The starting design is a helical minibinder of 73 residues that lays its second and third helices against the target, the pEK499-p136 HEPN domain-containing protein from Bacteroidales.

Target sequence: MSNYQNRIDFISRTRQILVQYEHNCNSEKTLFMNCCVGLLIMPQQCADHDKNISVDGLVDYENWGIDTTKITANEHRKGVDKNSIENIAYHIRNSICHYRFDIMNCNVENIENIHIMDKSGDDVNAPITFDLELSFDDFRKFVLKYADKLEEKLTNS

Starting binder sequence: YNALVEAVKKAGLTAKEVMIIVIDMTKLLPKIFKIIDKDKSLSKEEKLELEEKAIDKYYENLLAINIGYEHQN

A model of the two together, with the target as the first chain:
């Protein structure tokens, strides 16, 4: 009960911050990047094992902002489609949580591109398991849509 | 809150460095929930109240960090 409510609360509070500051923040793209933890990461990290919920389906560019032709590495476990929403979200969460992303063409007020990379370990020679560079706008589209779908499933469970 | 805003403002951090701080703070929150959940001296209602306070503080700190970054010299 509280686990589900806390996960929904992270999404709703984070969305409220983004709406409130969207037009009044000189560094709104940086704010969005910091808010990805509440939209993408925290709802899954605070889940009990038996209460995991996933967003079903495959990514595409038009609806999800993910151009799969630009993904140069994309590891996936057996039985899971490499282009599934949850496989992509897993790699993005792991990249962010292990500090394996880069924010490009940025200053206090602007971010143009984001490089998401995931690895199988911390060793410098560890294989790259995911590699995608995309615009901030495409990244934002993915994260917001993922959060919407996850919140919908958490509310209806 | 104001102290955290001033500290971040003075630090001259990059966007990635600010995000790393937020990520680290985010990783602590599940650990705090586990400590609260294991405390047998707390009622279910008390555990929920402490978790809510931890979430409140988390978002207060997140905003302070972003405000400090936005106004850095």
């Amino acid at each position: 009960m509280s686990n589900y409510q806390n996960r929904i609360d992270f999404i709703s509070r984070t969305r409220q911050i983004l709406v409130q500051y969207e037009h009044n923040c000189n560094s709104e793209k940086t704010l969005f990047m910091n808010c990805c933890v509440g939209l993408l990461i925290m709802p899954q990290q605070c889940a009990d094992h038996d209460k995991n919920i996933s967003v079903d389906g495959l990514v595409d560019y038009e609806n999800w902002g993910i151009d799969t032709t630009k993904i140069t590495a994309n590891e996936h476990r057996k039985g899971v489609d490499k282009n599934s929403i949850e496989n992509i979200a897993y790699h993005i969460r792991n990249s962010i949580c292990h500090y394996r992303f880069d924010i490009m063409n940025c200053n206090v007020e602007n971010i143009e591109n984001i490089h998401i990379m995931d690895k199988s370990g911390d060793d410098v020679n560890a294989p790259i398991t995911f590699d995608l560079e995309l615009s901030f706008d495409d990244f934002r589209k993915f994260v917001l849509k993922y959060a919407d779908k996850l919140e919908e499933k958490l509310t209806n469970s | 809150y104001n102290a955290l805003v001033e500290a971040v403002k003075k630090a001259g951090l990059t966007a990635k460095e600010v995000m790393i701080i937020v990520i680290d703070m985010t990783k602590l929150l599940p650990k705090i929930f586990k400590i609260i959940d294991k405390d047998k001296s707390l009622s279910k209602e008390e555990k929920l109240e402490l978790e809510e306070k931890a979430i409140d503080k988390y978002y207060e700190n997140l905003l302070a960090i972003n405000i400090g970054y936005e106004h850095q010299n």

Helix 2 presents Met19, Val22 and Ile23 to a largely nonpolar surface that includes target Met33, Val37, Ile96 and Phe101, while the binder's Lys16, Asp24 and Lys27 add hydrogen bonds nearby. On helix 3, Tyr59 rests against the target's first helix and Asp56 pairs with target Arg13. All structures and binding effects described here come from computation, not measurement. Each variant is made from the baseline, the best design so far, and residues belong to the binder unless assigned to the target.

The first variant, Glu70Gln, neutralizes a helix 3 side chain that only grazes target Cys25, Ser27 and Val108. After this mutation, the predicted affinity is about the same. The glutamine still brushes target Ser27 and Val108, suggesting that the charge matters little here. The baseline is unchanged.

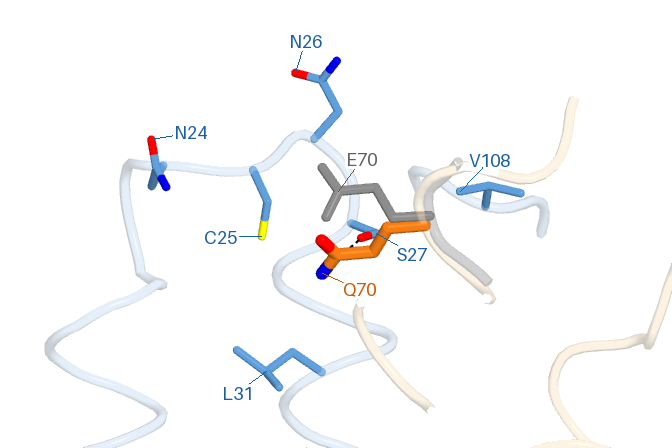
Glu70Gln near target Cys25, Ser27 and Val108, with the old side chain gray, the new one orange and target residues blue. In every panel, a dashed line is a polar contact in that particular model; a bond that most other predictions lack is treated as absent in the text.

Val18Phe, Ile23Leu and Thr26Gly come together on helix 2. Val18 scarcely reaches target Asn34, Ile23 lies against target Ile96, Tyr99 and Phe101, and Thr26 meets target Val37 and Met42. Modelled affinity is greatly reduced. No reliable binding pose emerges, so contacts cannot explain the loss. Glycine may weaken the helix and the other side chains may fit poorly, but their effects cannot be separated.

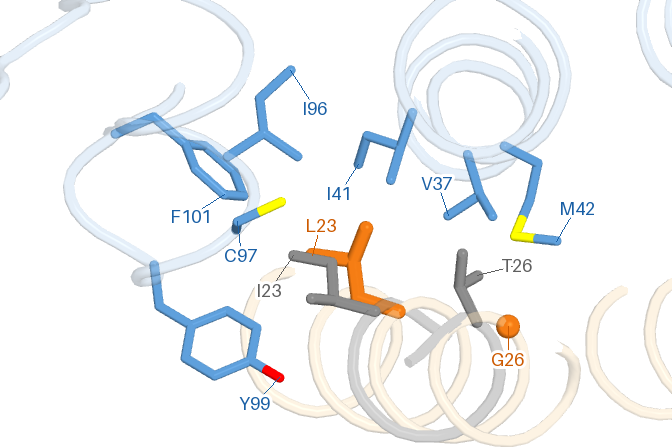
Ile23Leu and Thr26Gly among target Val37, Met42, Ile96, Tyr99 and Phe101.

Ile23Val takes one carbon from the side chain facing target Ile96, Tyr99 and Phe101. In this binder, the mutation is not expected to alter binding appreciably. Valine touches target Val37 and Tyr99, and Met19 also reaches target Val37, so local repacking may offset the smaller size. Isoleucine stays in the baseline.

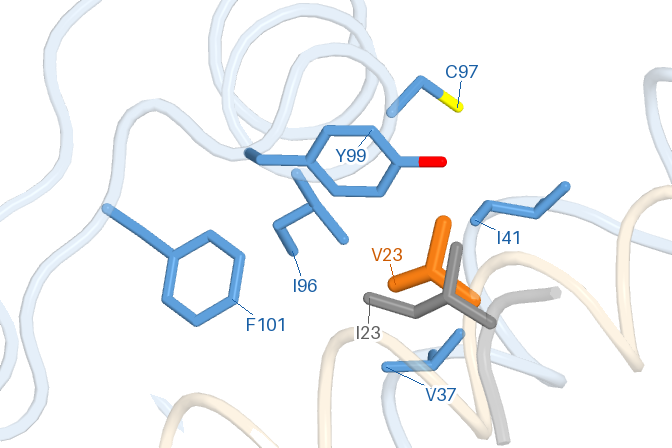
Ile23Val beside target Val37, Ile96, Tyr99 and Phe101.

Asp24Tyr puts an aromatic ring in place of a carboxylate that hydrogen bonds to target Tyr99. The predicted outcome is a loss of affinity. The new tyrosine finds no lasting partner, so the variant probably gives up a useful bond for nothing in return.

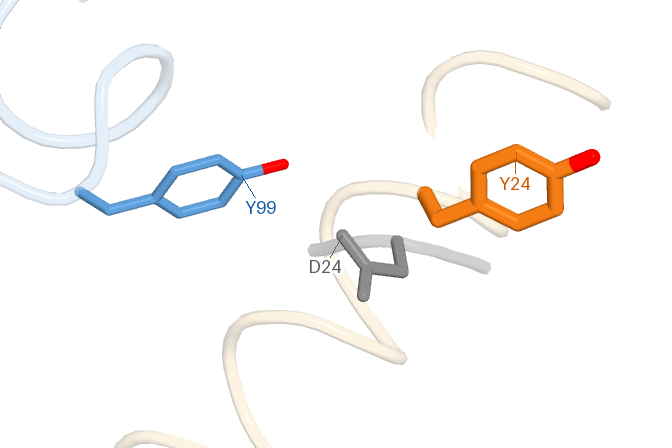
Asp24Tyr next to target Tyr99.

Pro30Val changes a helix 2 residue nestled against target Met42, Gln45 and Cys46. After this mutation, the computed affinity is higher, and the variant becomes the baseline. Valine has the same neighbors; elsewhere, Leu48 reaches target Gln5 and Tyr59 loses a hydrogen bond to the backbone of target Phe10. A plausible reason for the gain is a more regular helix, since valine supplies the backbone amide hydrogen that proline lacks.

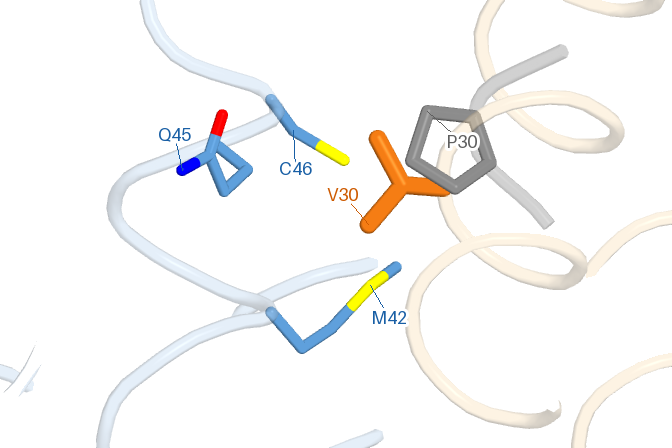
Pro30Val against target Met42, Gln45 and Cys46.

The next variant combines Ile20Lys, Glu52Lys and Glu70Val. Ile20 touches target Tyr99, Glu52 sits by the like-charged target Asp9, and in this baseline Glu70 hydrogen bonds to target Ser27 and the backbone of target Asn26. Predicted affinity is reduced. Lys20 still meets target Tyr99, but Lys52 only skims target Asn6 and forms no salt bridge, while Val70 loses the hydrogen bonds. Any of these changes could contribute.

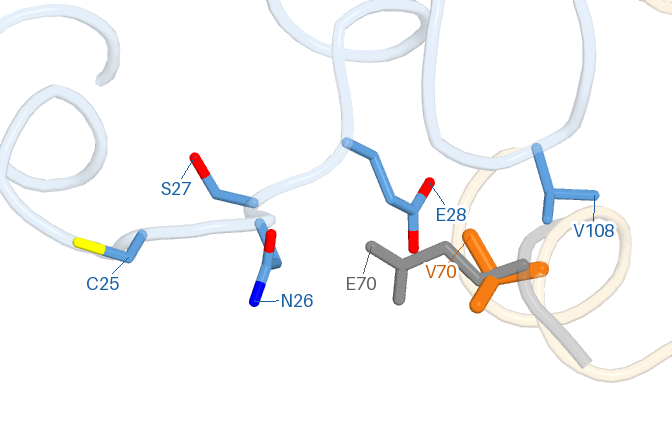
Glu70Val near target Asn26, Ser27 and Val108.

Lys27Ile, Ile55Lys and Tyr59Thr span both binding helices. Lys27 hydrogen bonds to target Tyr99 and the backbone of target Cys97, Ile55 leans on target Asp9, Phe10 and Arg13, and Tyr59 covers target Phe10, Arg13, Thr14 and Ile17. Together, the mutations sharply reduce modelled binding. Ile27 has no stable contact, and Thr59 reaches only target Ile17. Lys55 gains a salt bridge to target Asp9 but lies near the positive target Arg13. The new ion pair apparently cannot repay the lost packing and hydrogen bonds.

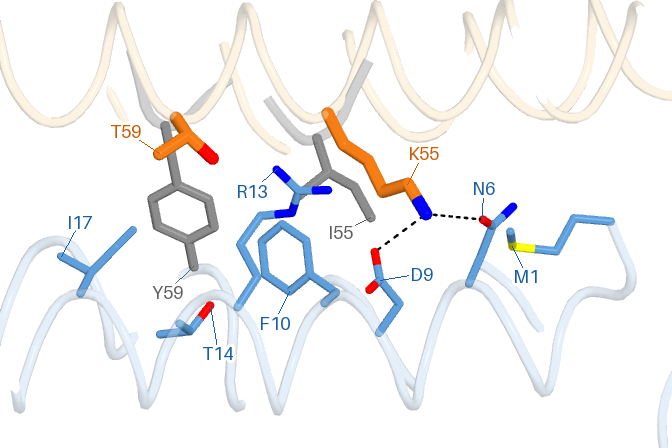
Ile55Lys and Tyr59Thr along target Asp9, Phe10, Arg13, Thr14 and Ile17.

Another variant carries Ala15Pro, Ile32Thr and Tyr59Phe. Ala15 touches target Ile103, Ile32 makes no persistent target contact, and Tyr59 supplements its ring packing with a hydrogen bond to target Thr14. The predicted outcome is a gain of affinity, and all three mutations enter the baseline. Pro15 reaches target Thr30, Ile103 and Cys106, Thr32 stays off the interface, and Phe59 keeps the ring contacts without the hydrogen bond. Proline is often tolerated at the start of a helix and its wider contact may help, but this variant alone cannot apportion credit.

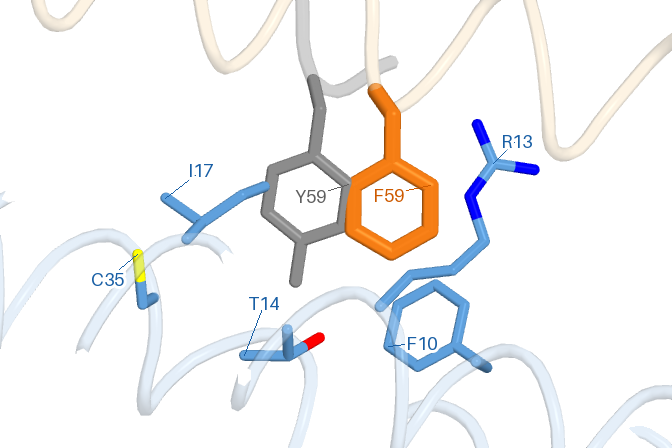
Tyr59Phe against target Phe10, Arg13, Thr14 and Ile17.

Met19Ile, Val22Asn and Ile23Tyr alter the nonpolar face of helix 2. Met19 contacts target Met33, Phe101 and Ile103, Val22 meets target Asn34 and Val37, and Ile23 sits among target Val37, Ile96, Tyr99 and Phe101. After these mutations, the expected affinity is lower. Ile19 keeps the same partners, Asn22 bonds to the backbone of target Asn34, and Tyr23 extends to target Ile41 and Cys97. However, Lys27 loses its hydrogen bonds, perhaps because the larger ring displaces it.

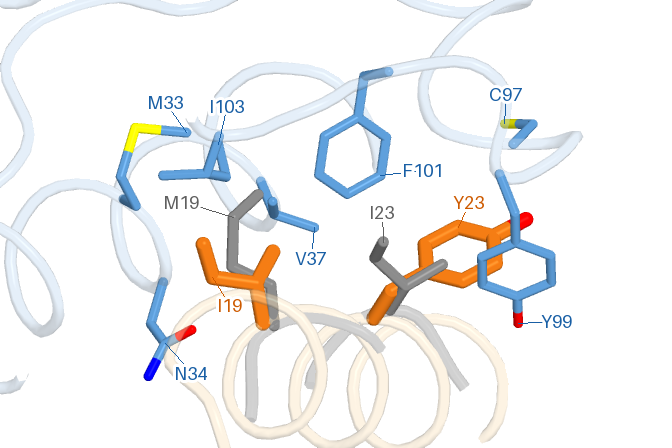
Ile23Tyr and Met19Ile among target Met33, Val37, Cys97, Tyr99 and Phe101.

Phe59Tyr returns a hydroxyl to the ring lying on target Phe10, Arg13, Thr14 and Ile17. Computed affinity is reduced. The ring keeps its neighbors and the hydrogen bond to target Thr14 reappears, yet that bond may not cover the cost of stripping water from the hydroxyl. This isolated comparison suggests that Phe59 contributed to the earlier gain.

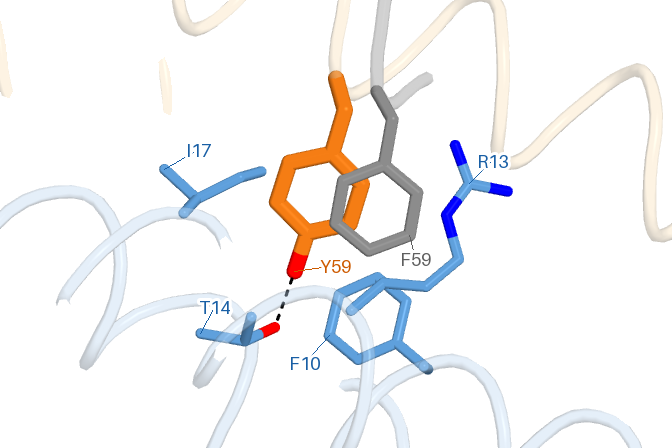
Phe59Tyr beside target Phe10, Arg13, Thr14 and Ile17.

Lys16Asn, Ile23Ser and Leu62His are introduced together. Lys16 bonds to the backbone of target Phe101 and pairs with target Asp102, Ile23 occupies the patch around target Ile96, and Leu62 touches target Asn34. In this binder, the combination is predicted to reduce binding severely. The complex has no dependable pose from which to read new contacts. Removing a salt bridge and central nonpolar packing at once is a possible cause.

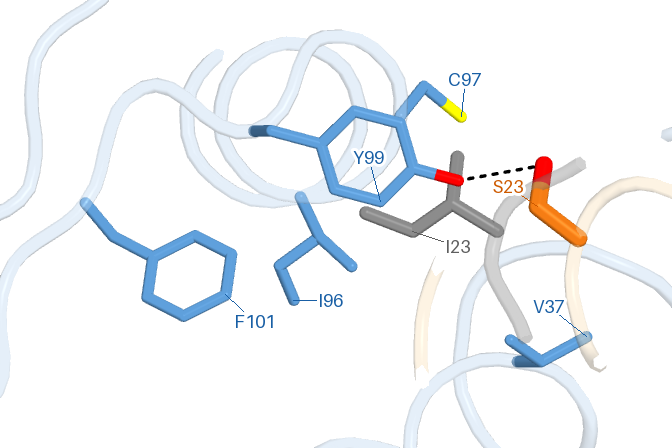
Ile23Ser among target Val37, Ile96, Tyr99 and Phe101.

Met19Trp enlarges the residue that meets target Met33, Phe101 and Ile103. The modelled outcome is a loss of affinity. Tryptophan retains those partners, adds target Val37, Ile96 and Phe139, and bonds to the backbone of target Met33. These contacts do not explain the loss, though a rigid indole may strain a site that accommodates flexible methionine.

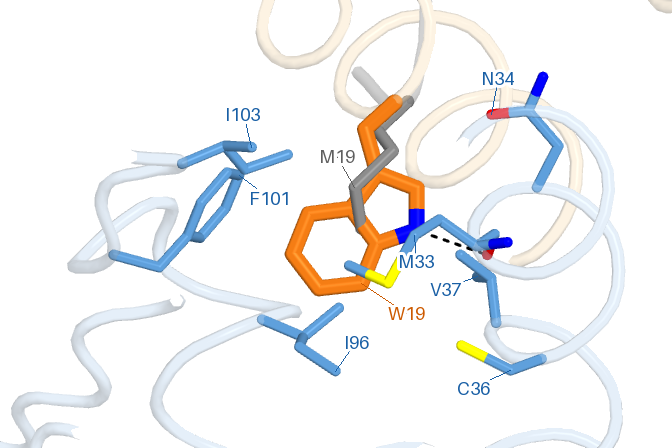
Met19Trp among target Met33, Val37, Ile96, Phe101 and Ile103.

Asp56Glu lengthens the acid that forms a salt bridge with target Arg13. After this mutation, the predicted affinity is lower. Glu56 makes only glancing contact with the arginine, which pairs with the binder's Glu52 instead. Since the charge is conserved, the placement of the carboxylate seems to be what matters.

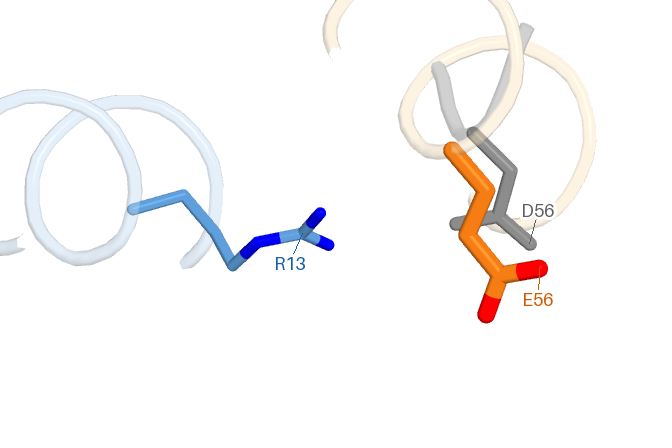
Asp56Glu next to target Arg13.

Ile20Lys, now on its own, replaces a branched hydrocarbon resting on target Tyr99. Expected affinity is reduced. Lysine still touches the ring, while Pro15 loses contact with target Ile103 and Cys106. A flexible, charged chain is probably a poorer cover for the aromatic surface, which may also account for part of the loss in the earlier variant containing it.

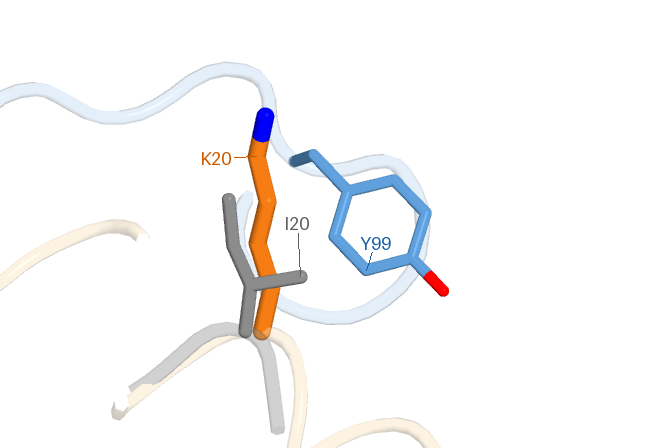
Ile20Lys beside target Tyr99.

Val5Ala trims a helix 1 residue that has no sustained contact with the target. In this binder, the mutation boosts predicted binding, and it joins the baseline. Alanine also stays clear of the target, so the interface offers no explanation. Its greater preference for helices may help the binder's own fold.

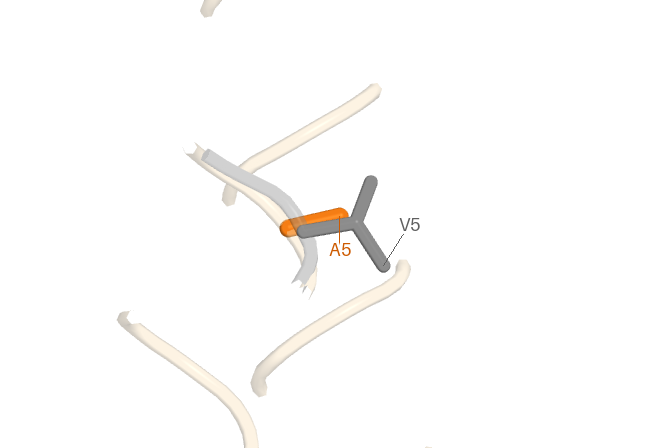
Val5Ala, with no target residue close enough to be drawn.

Lys16Met removes the amine that bonds to the backbone of target Phe101 and pairs with target Asp102. The computed outcome is a loss of affinity. Methionine lies against target Phe101 and Ile103 but makes neither polar interaction, and nonpolar contact appears to be an inadequate substitute.

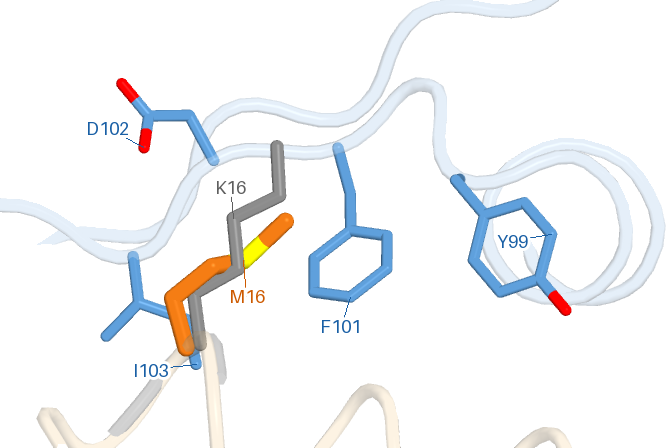
Lys16Met near target Phe101, Asp102 and Ile103.

The best design overall carries Val5Ala, Ala15Pro, Pro30Val, Ile32Thr and Tyr59Phe. It is predicted to bind far better than the starting design, and its interface is modelled with confidence.

Final binder sequence: YNALAEAVKKAGLTPKEVMIIVIDMTKLLVKTFKIIDKDKSLSKEEKLELEEKAIDKYFENLLAINIGYEHQN

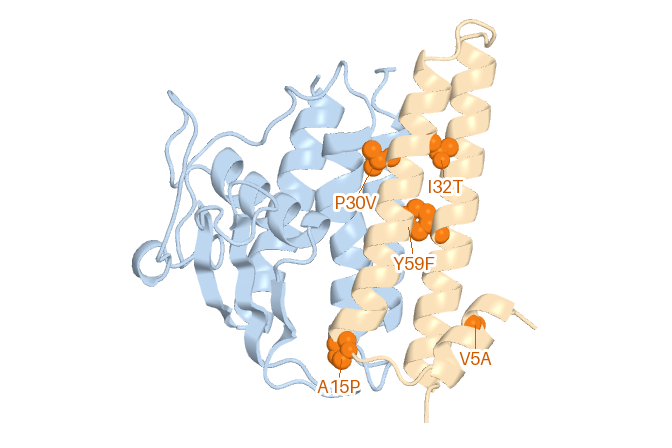
The whole final complex, with the target pale blue, the binder pale orange and the side chains that differ from the start as orange spheres.

Against this target, the predictions favor a helix 2 face of medium-sized nonpolar side chains: methionine at 19, isoleucine at 20, and isoleucine or valine at 23, covering the surface around target Val37, Ile96, Tyr99 and Phe101. Around it they favor well-placed polar groups, with Lys16 at target Asp102 and Asp24 at target Tyr99. Thr26 and Lys27 also look worth keeping, although they were changed only in combination. On helix 3, the preferences are a short acid at 56 for target Arg13 and phenylalanine at 59 over target Phe10 and Ile17.

The predictions also favor valine over proline at 30 and alanine over valine at 5, possibly for the sake of the binder's helices, and they accommodate proline at 15. They argue against tryptophan at 19, lysine at 20, a longer acid at 56, a ring hydroxyl at 59, loss of the polar partners at 16 and 24, and combinations that put glycine or small polar residues into the nonpolar face of helix 2.